Interviewer: How does a small protein grip a surface that mixes greasy side chains with polar backbone groups? That is the problem posed by this ACT domain-containing protein from Oscillibacter sp., where the site spans a helix and a neighbouring strand.

The target sequence is: MVQPFNNMRSGRIITFYSLLKDKPGVLSTVLSLFAASGANILTINQSIPTNGCAAVTISAETSDMTVALDEMVERIISEREIIKFEILAG

The starting minibinder, 92 residues long, is: SDVEEVVLEARSFNEAARKLLKEVRKRRAKRLRVTVIFIDEDGEPEEVRSGVIDAEELRRRIAGASEEEAIGAALAFLSRAFYRSHRRALAQ

Co-folded model of the target and the binder:
């Protein structure tokens, strides 16, 4: 079994950028997917919504995830109201 | 009169969310003024955030929800409460 990608990447903390529609429940759905994947969210920083969209930066510990990092990202991107979701290179 | 104050210590937003769920489920207050003391690996305070949570609405959102869905809802409510409190502090 190949180790999950997150264990090989910059230690334990990864920062994610999401651009999502500013509607009730959209952020909750993203955060539910983090929780379901075993990601441990350390910080959430939300911008002022612009043109009905909000940017949210999430930093999470990923070393104990039960789902591969790219699989979690794919599930999040597949959600209807998510415009963009990506790992920040730094 | 329907606002209760809650202070939580947590090492992460996930832990804060789990503790918030416990408080929301056992209390009847309509709103909670939640203060989260974020602590580091050594147990030392790193950051303090506070905000007002519509606990009545959160209870409705988590009724019948899976634990992961409930955690997601609590995380979103915390994020919103902290954002709104920050904006009020800046505006005075």
């Amino acid at each position: 079994m190949v180790q999950p990608f997150n264990n090989m990447r910059s230690g334990r903390i990864i920062t994610f950028y999401s651009l999502l529609k500013d509607k009730p429940g959209v952020l909750s759905t993203v955060l539910s997917l983090f929780a379901a994947s075993g990601a441990n969210i350390l910080t959430i920083n939300q911008s002022i919504p612009t043109n009905g969209c909000a940017a949210v930066t999430i930093s999470a510990e990923t070393s104990d995830m039960t789902v591969a990092l790219d699989e979690m990202v794919e599930r999040i991107i597949s959600e209807r109201e998510i415009i963009k979701f990506e790992i920040l290179a730094g | 009169s329907d606002v209760e104050e809650v202070v939580l210590e947590a090492r992460s937003f996930n832990e804060a969310a789990r503790k918030l769920l416990k408080e929301v489920r056992k209390r009847r207050a309509k709103r909670l003024r939640v203060t989260v003391i974020f602590i580091d690996e050594d147990g030392e305070p790193e950051e303090v955030r506070s905000g007002v949570i519509d606990a009545e609405e959160l209870r409705r959102r988590i009724a019948g929800a899976s634990e992961e869905e409930a955690i997601g809802a609590a995380l979103a409510f915390l994020s919103r409460a902290f954002y709104r409190s920050h904006r009020r502090a800046l505006a005075q």

Designer: It needs to cover the hydrophobic patches while giving buried polar groups hydrogen-bond partners. Here the start of the binder's first helix meets the target strand around Ile41, while its third helix lies across the target helix and reaches the loop at Ile48. All structures are predicted, and each effect comes from comparing computed interface scores, with nothing measured.

Interviewer: What happens with Phe13 to Leu, in the binder's first helix?

Designer: The predicted effect is negative. Phe13 packs against the target's Ile41, Thr43 and Ile44, and shares a backbone hydrogen bond with Ile41. The mutant cannot be placed with confidence. Leucine's short, forked side chain may cover this stretch of strand poorly. The starting sequence remains the working design.

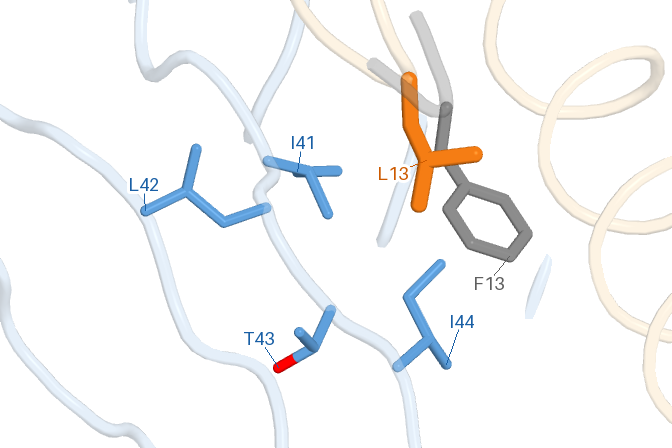
Phe13 to Leu beside target Ile41 to Ile44, with the old side chain gray, the new one orange and target residues blue. Each close-up shows one of several predicted models, with close polar atoms joined by dashes; the text counts only contacts that most of the models share.

Interviewer: And Leu75 to Tyr, in the third helix?

Designer: That is inferior by the score, so Leu75 stays. It normally touches the target's Leu31 and Ile44, bridging helix and strand. Tyrosine gives no reliable pose, and I suspect its ring is too bulky for that space.

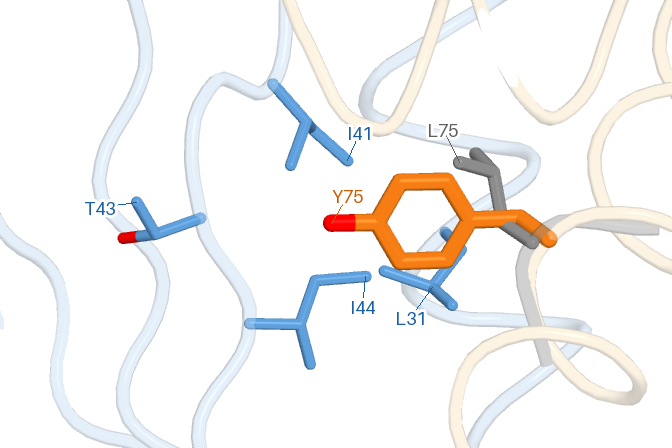
Leu75 to Tyr, overlaid on the earlier pose, with target Leu31, Ile41, Thr43 and Ile44.

Interviewer: Farther along that helix, what about Tyr83 to Phe?

Designer: The predicted effect is neutral, and the mutation is not kept. Tyr83 rests on the target's Ile48, a contact that need not involve its hydroxyl. The mutant's placement is uncertain, though, so I can't say that phenylalanine does the same job.

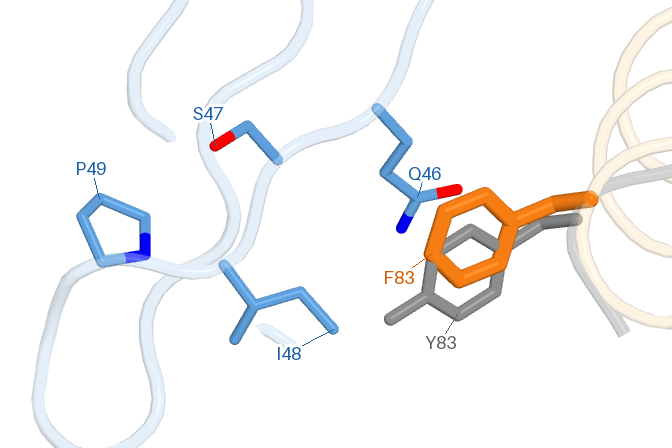
Tyr83 to Phe near target Gln46, Ser47, Ile48 and Pro49.

Interviewer: How does Asn14 to Thr fare in the first helix?

Designer: It is expected to help greatly, and becomes the working design. Asn14 packs on the target's Asn40 and Ile41 and hydrogen-bonds to the backbone of Ala39 and Ile41. Thr14 keeps only the bonds to Ile41, through both its backbone and its side chain. Having fewer contacts doesn't explain the gain, but a compact hydroxyl-bearing residue may fit the strand edge with less strain.

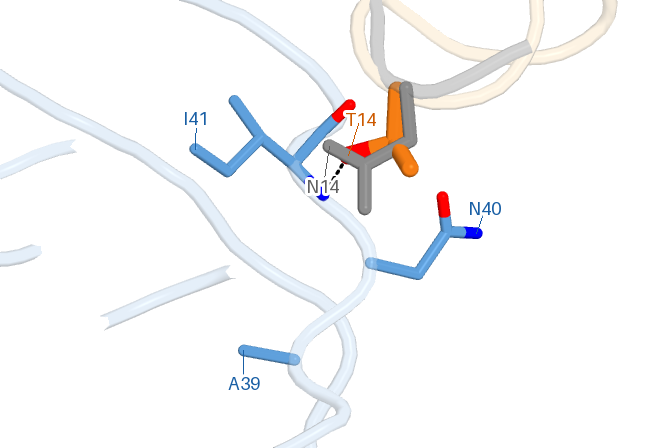
Asn14 to Thr with target Ala39, Asn40 and Ile41.

Interviewer: What does Arg87 to Phe do, late in the third helix?

Designer: It is predicted to impair binding, and is dropped. Arg87 only grazes the target's Ile48, whereas Phe87 packs against Asp22, Gln46, Pro49 and Ala54. The pose moves, with the binder's Tyr83 gaining hydrogen bonds to target Ile44 and Asn45, and its His86 meeting Ile48. The added contacts may come at the cost of a better overall fit.

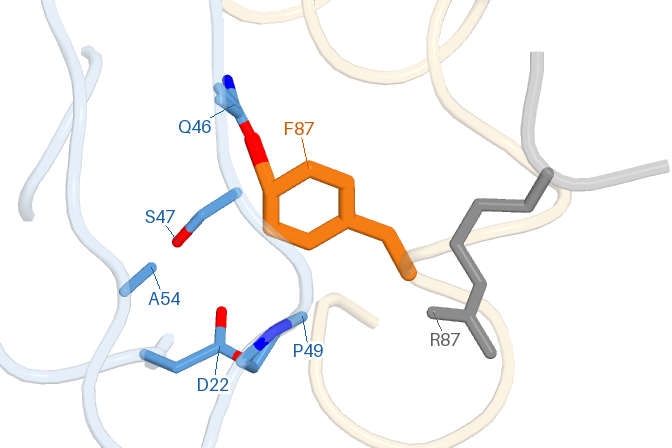
Arg87 to Phe, with the old binder overlaid on the new pose, near target Asp22, Gln46, Pro49 and Ala54.

Interviewer: And Glu68 to Ala, at the other end of that helix?

Designer: This mutant is superior by the score, so Ala68 joins Thr14 in the working design. Both glutamate and alanine pack on the target's Ala35 and Ala36. Those methyl groups offer a carboxylate no partner, so shedding the long, charged side chain plausibly removes a cost.

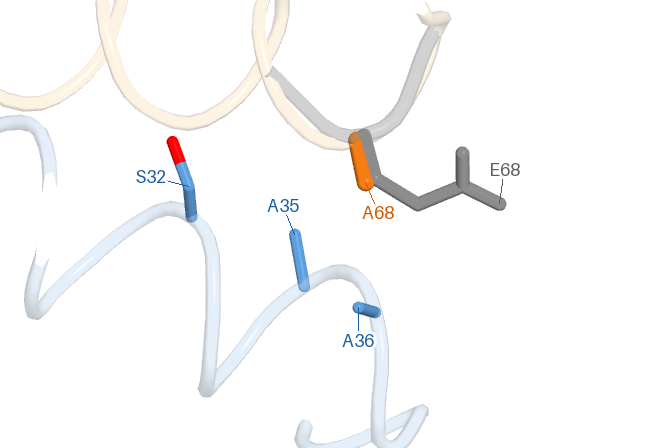
Glu68 to Ala opposite target Ser32, Ala35 and Ala36.

Interviewer: What about Phe13 to Met?

Designer: The predicted effect is positive, and Met13 is carried forward. By now Phe13 packs along the target strand from Ile41 to Ile44. Methionine keeps all of that and the backbone bond to Ile41, and adds a backbone bond to Leu42. Its flexible, unbranched chain may let the backbones settle together while offering reach that leucine lacks, although leucine was assessed before the other mutations.

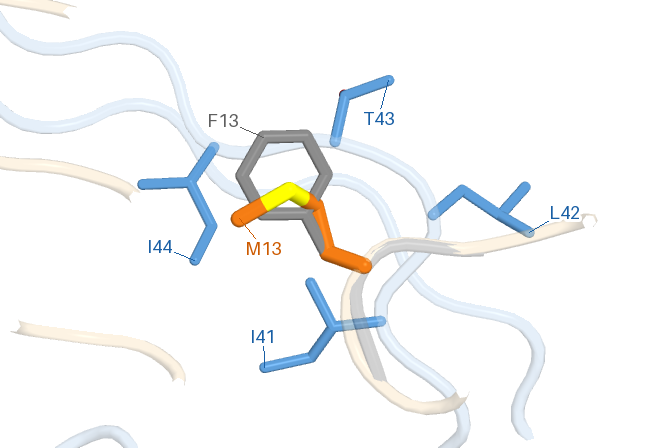
Phe13 to Met along target Ile41, Leu42, Thr43 and Ile44.

Interviewer: How does Gly72 to Val, in the third helix, compare?

Designer: It is expected to hurt badly, so glycine stays. Gly72 lightly brushes the target's Ser28, Leu31 and Ser32, and with valine no dependable pose emerges. The helices probably approach too closely here to admit a branched side chain.

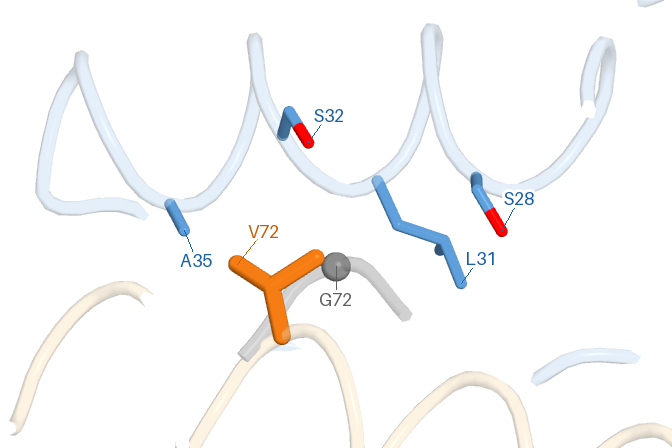
Gly72 to Val facing target Ser28, Leu31, Ser32 and Ala35.

Interviewer: What comes of Tyr83 to Leu?

Designer: The score is about level, and tyrosine is retained. In the working design it lies against the target's Gln46, Ser47 and Ile48, while leucine reaches only Gln46. That extra loop coverage seems to contribute little.

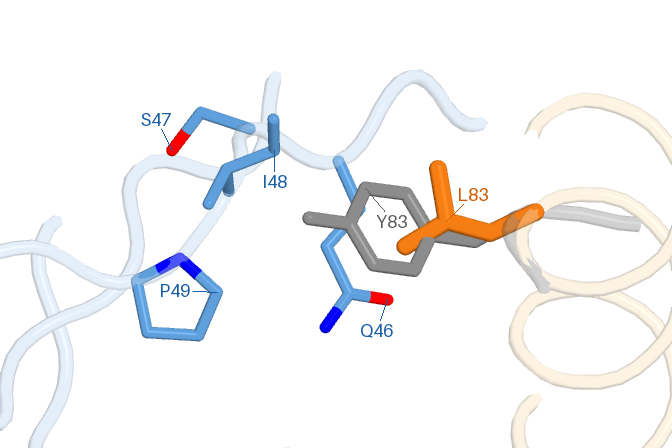
Tyr83 to Leu beside target Gln46, Ser47, Ile48 and Pro49.

Interviewer: And Arg87 to Leu?

Designer: It is expected neither to help nor to hurt, and is left out. Arginine's glancing touch on the target's Ile48 gives way to no consistent contact, which suggests that neither the touch nor the charge matters much.

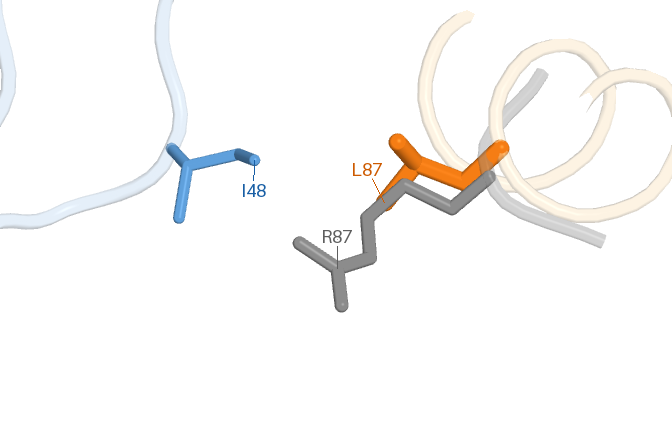
Arg87 to Leu with target Ile48.

Interviewer: In the first helix, what about Ala17 to Gly?

Designer: Predicted binding is essentially unchanged, and alanine stays. Neither residue holds a contact with the target. The binder's Leu75 loses its packing on target Ile44, but the contacts don't show why, or why that costs so little.

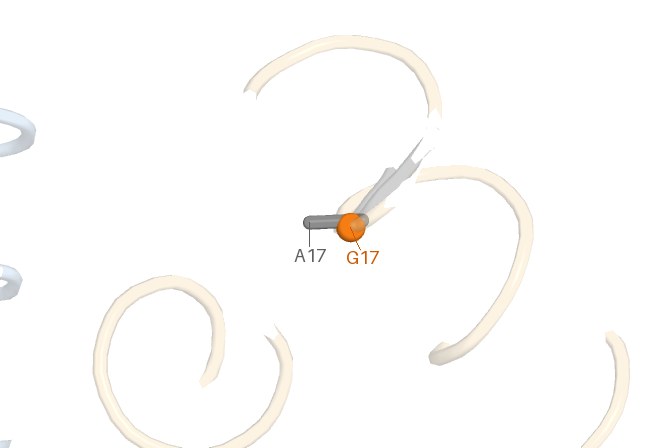
Ala17 to Gly, with no target residue near enough to draw.

Interviewer: And Arg11 to Lys, in the loop before that helix?

Designer: The predicted effect is neutral, so the working design stands. Both residues just skim the target's Leu42, and both are long and positively charged, so little changes chemically.

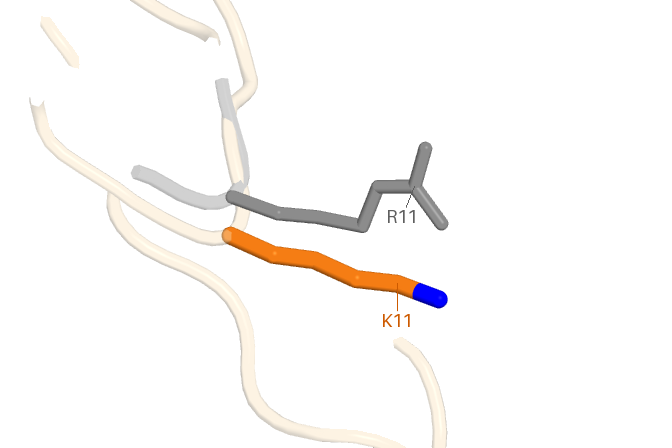
Arg11 to Lys, with no target residue close enough to show.

Interviewer: What happens with Leu75 to Phe?

Designer: It is far inferior by the score, and is discarded. Leucine's fit against target Leu31 and Ile44 is replaced by an uncertain pose. Since phenylalanine lacks tyrosine's hydroxyl, the likely trouble in both mutants is the large, rigid ring.

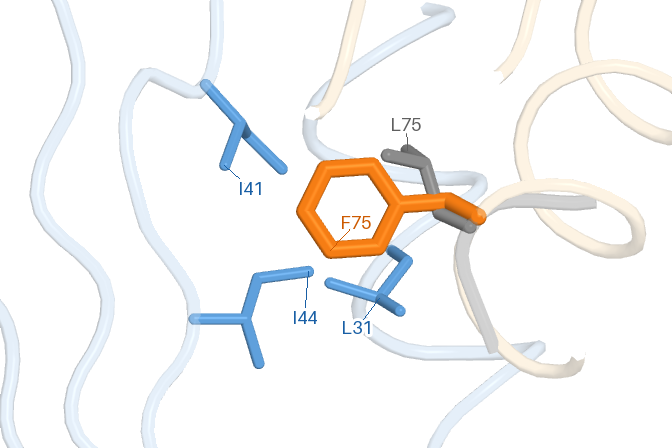
Leu75 to Phe, overlaid on the earlier pose, with target Leu31, Ile41 and Ile44.

Interviewer: And Thr14 to Tyr?

Designer: That is predicted to impair binding severely, so threonine remains. Thr14's hydrogen bonds to the target's Ile41 disappear, Tyr14 finds no lasting contact, and the binder shifts. Tyrosine also has a hydroxyl, but on a ring that probably cannot fit against the strand.

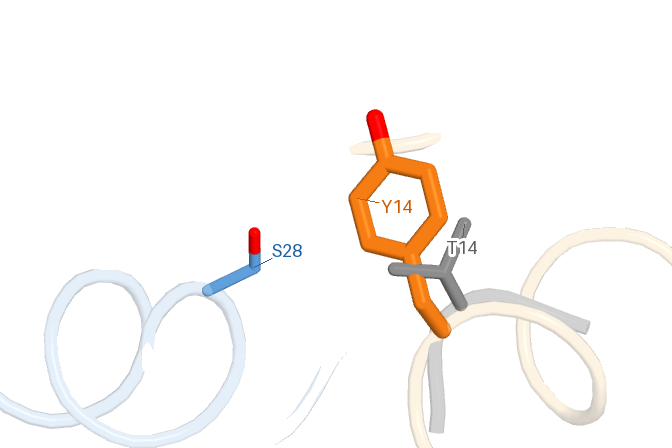
Thr14 to Tyr, with the old binder overlaid on the new pose, and target Ser28.

Interviewer: How about Ala68 to Ser?

Designer: The two are comparable by the score, and alanine is kept. Serine still packs on target Ala35 and Ala36, so a small polar group seems acceptable. Elsewhere, the binder's Tyr83 loses contact with target Ile48 at no evident cost.

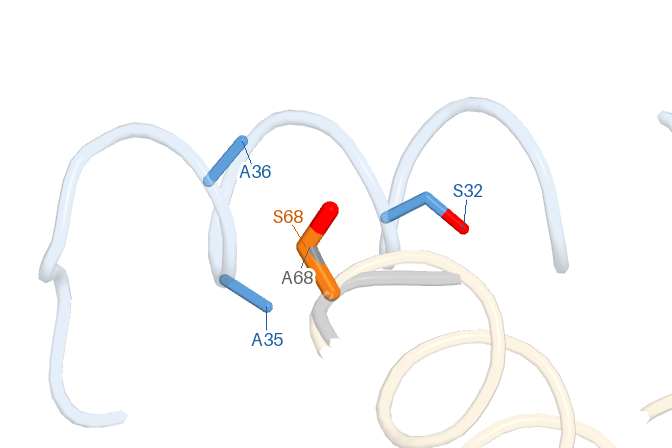
Ala68 to Ser opposite target Ser32, Ala35 and Ala36.

Interviewer: And Ala68 to Asn?

Designer: No real change is predicted, and it is not adopted. Packing on target Ala35 and Ala36 persists, and binder Tyr83 again lets go of Ile48. This suggests that glutamate's drawback is its charge or length, since neutral polar residues match alanine.

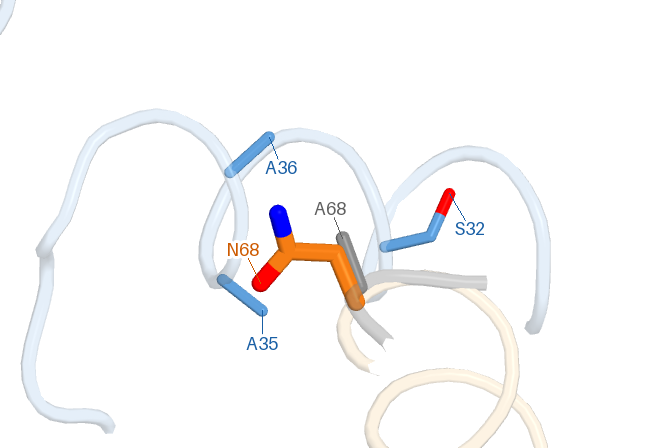
Ala68 to Asn opposite target Ser32, Ala35 and Ala36.

Interviewer: Which design comes out best overall?

Designer: The one combining Phe13 to Met, Asn14 to Thr and Glu68 to Ala. It is far superior to the start by the score, and its interface is predicted with confidence.

Its sequence is: SDVEEVVLEARSMTEAARKLLKEVRKRRAKRLRVTVIFIDEDGEPEEVRSGVIDAEELRRRIAGASEAEAIGAALAFLSRAFYRSHRRALAQ

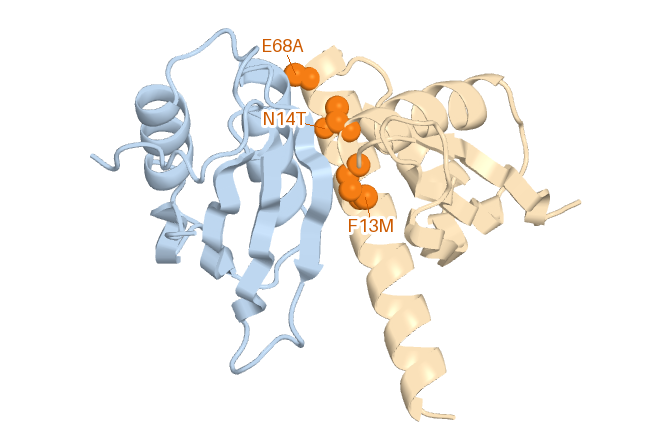
The final complex, with the target pale blue, the binder pale orange and the side chains that differ from the start as orange spheres.

Interviewer: So what does this target want from a binder?

Designer: Along the target strand, the predictions favor a flexible hydrophobic methionine at binder position 13 and a compact threonine at 14, hydrogen-bonded to the backbone at Ile41 and Leu42. Beside them, binder Ser12 bonds to target Asn40.

Against the target helix, they favor a short, uncharged residue at binder position 68, glycine at 72 and leucine at 75, between target Leu31 and Ile44. The binder's Ile71, Ala73, Ala76 and Ser79 complete that face, though they are never varied. Binder positions 11, 17 and 83 tolerate the substitutions tried.

The predictions argue against leucine at 13, glutamate at 68, valine at 72, and the aromatic rings tried at 14, 75 and 87. On this surface they favor a close fit over added bulk or a longer list of contacts.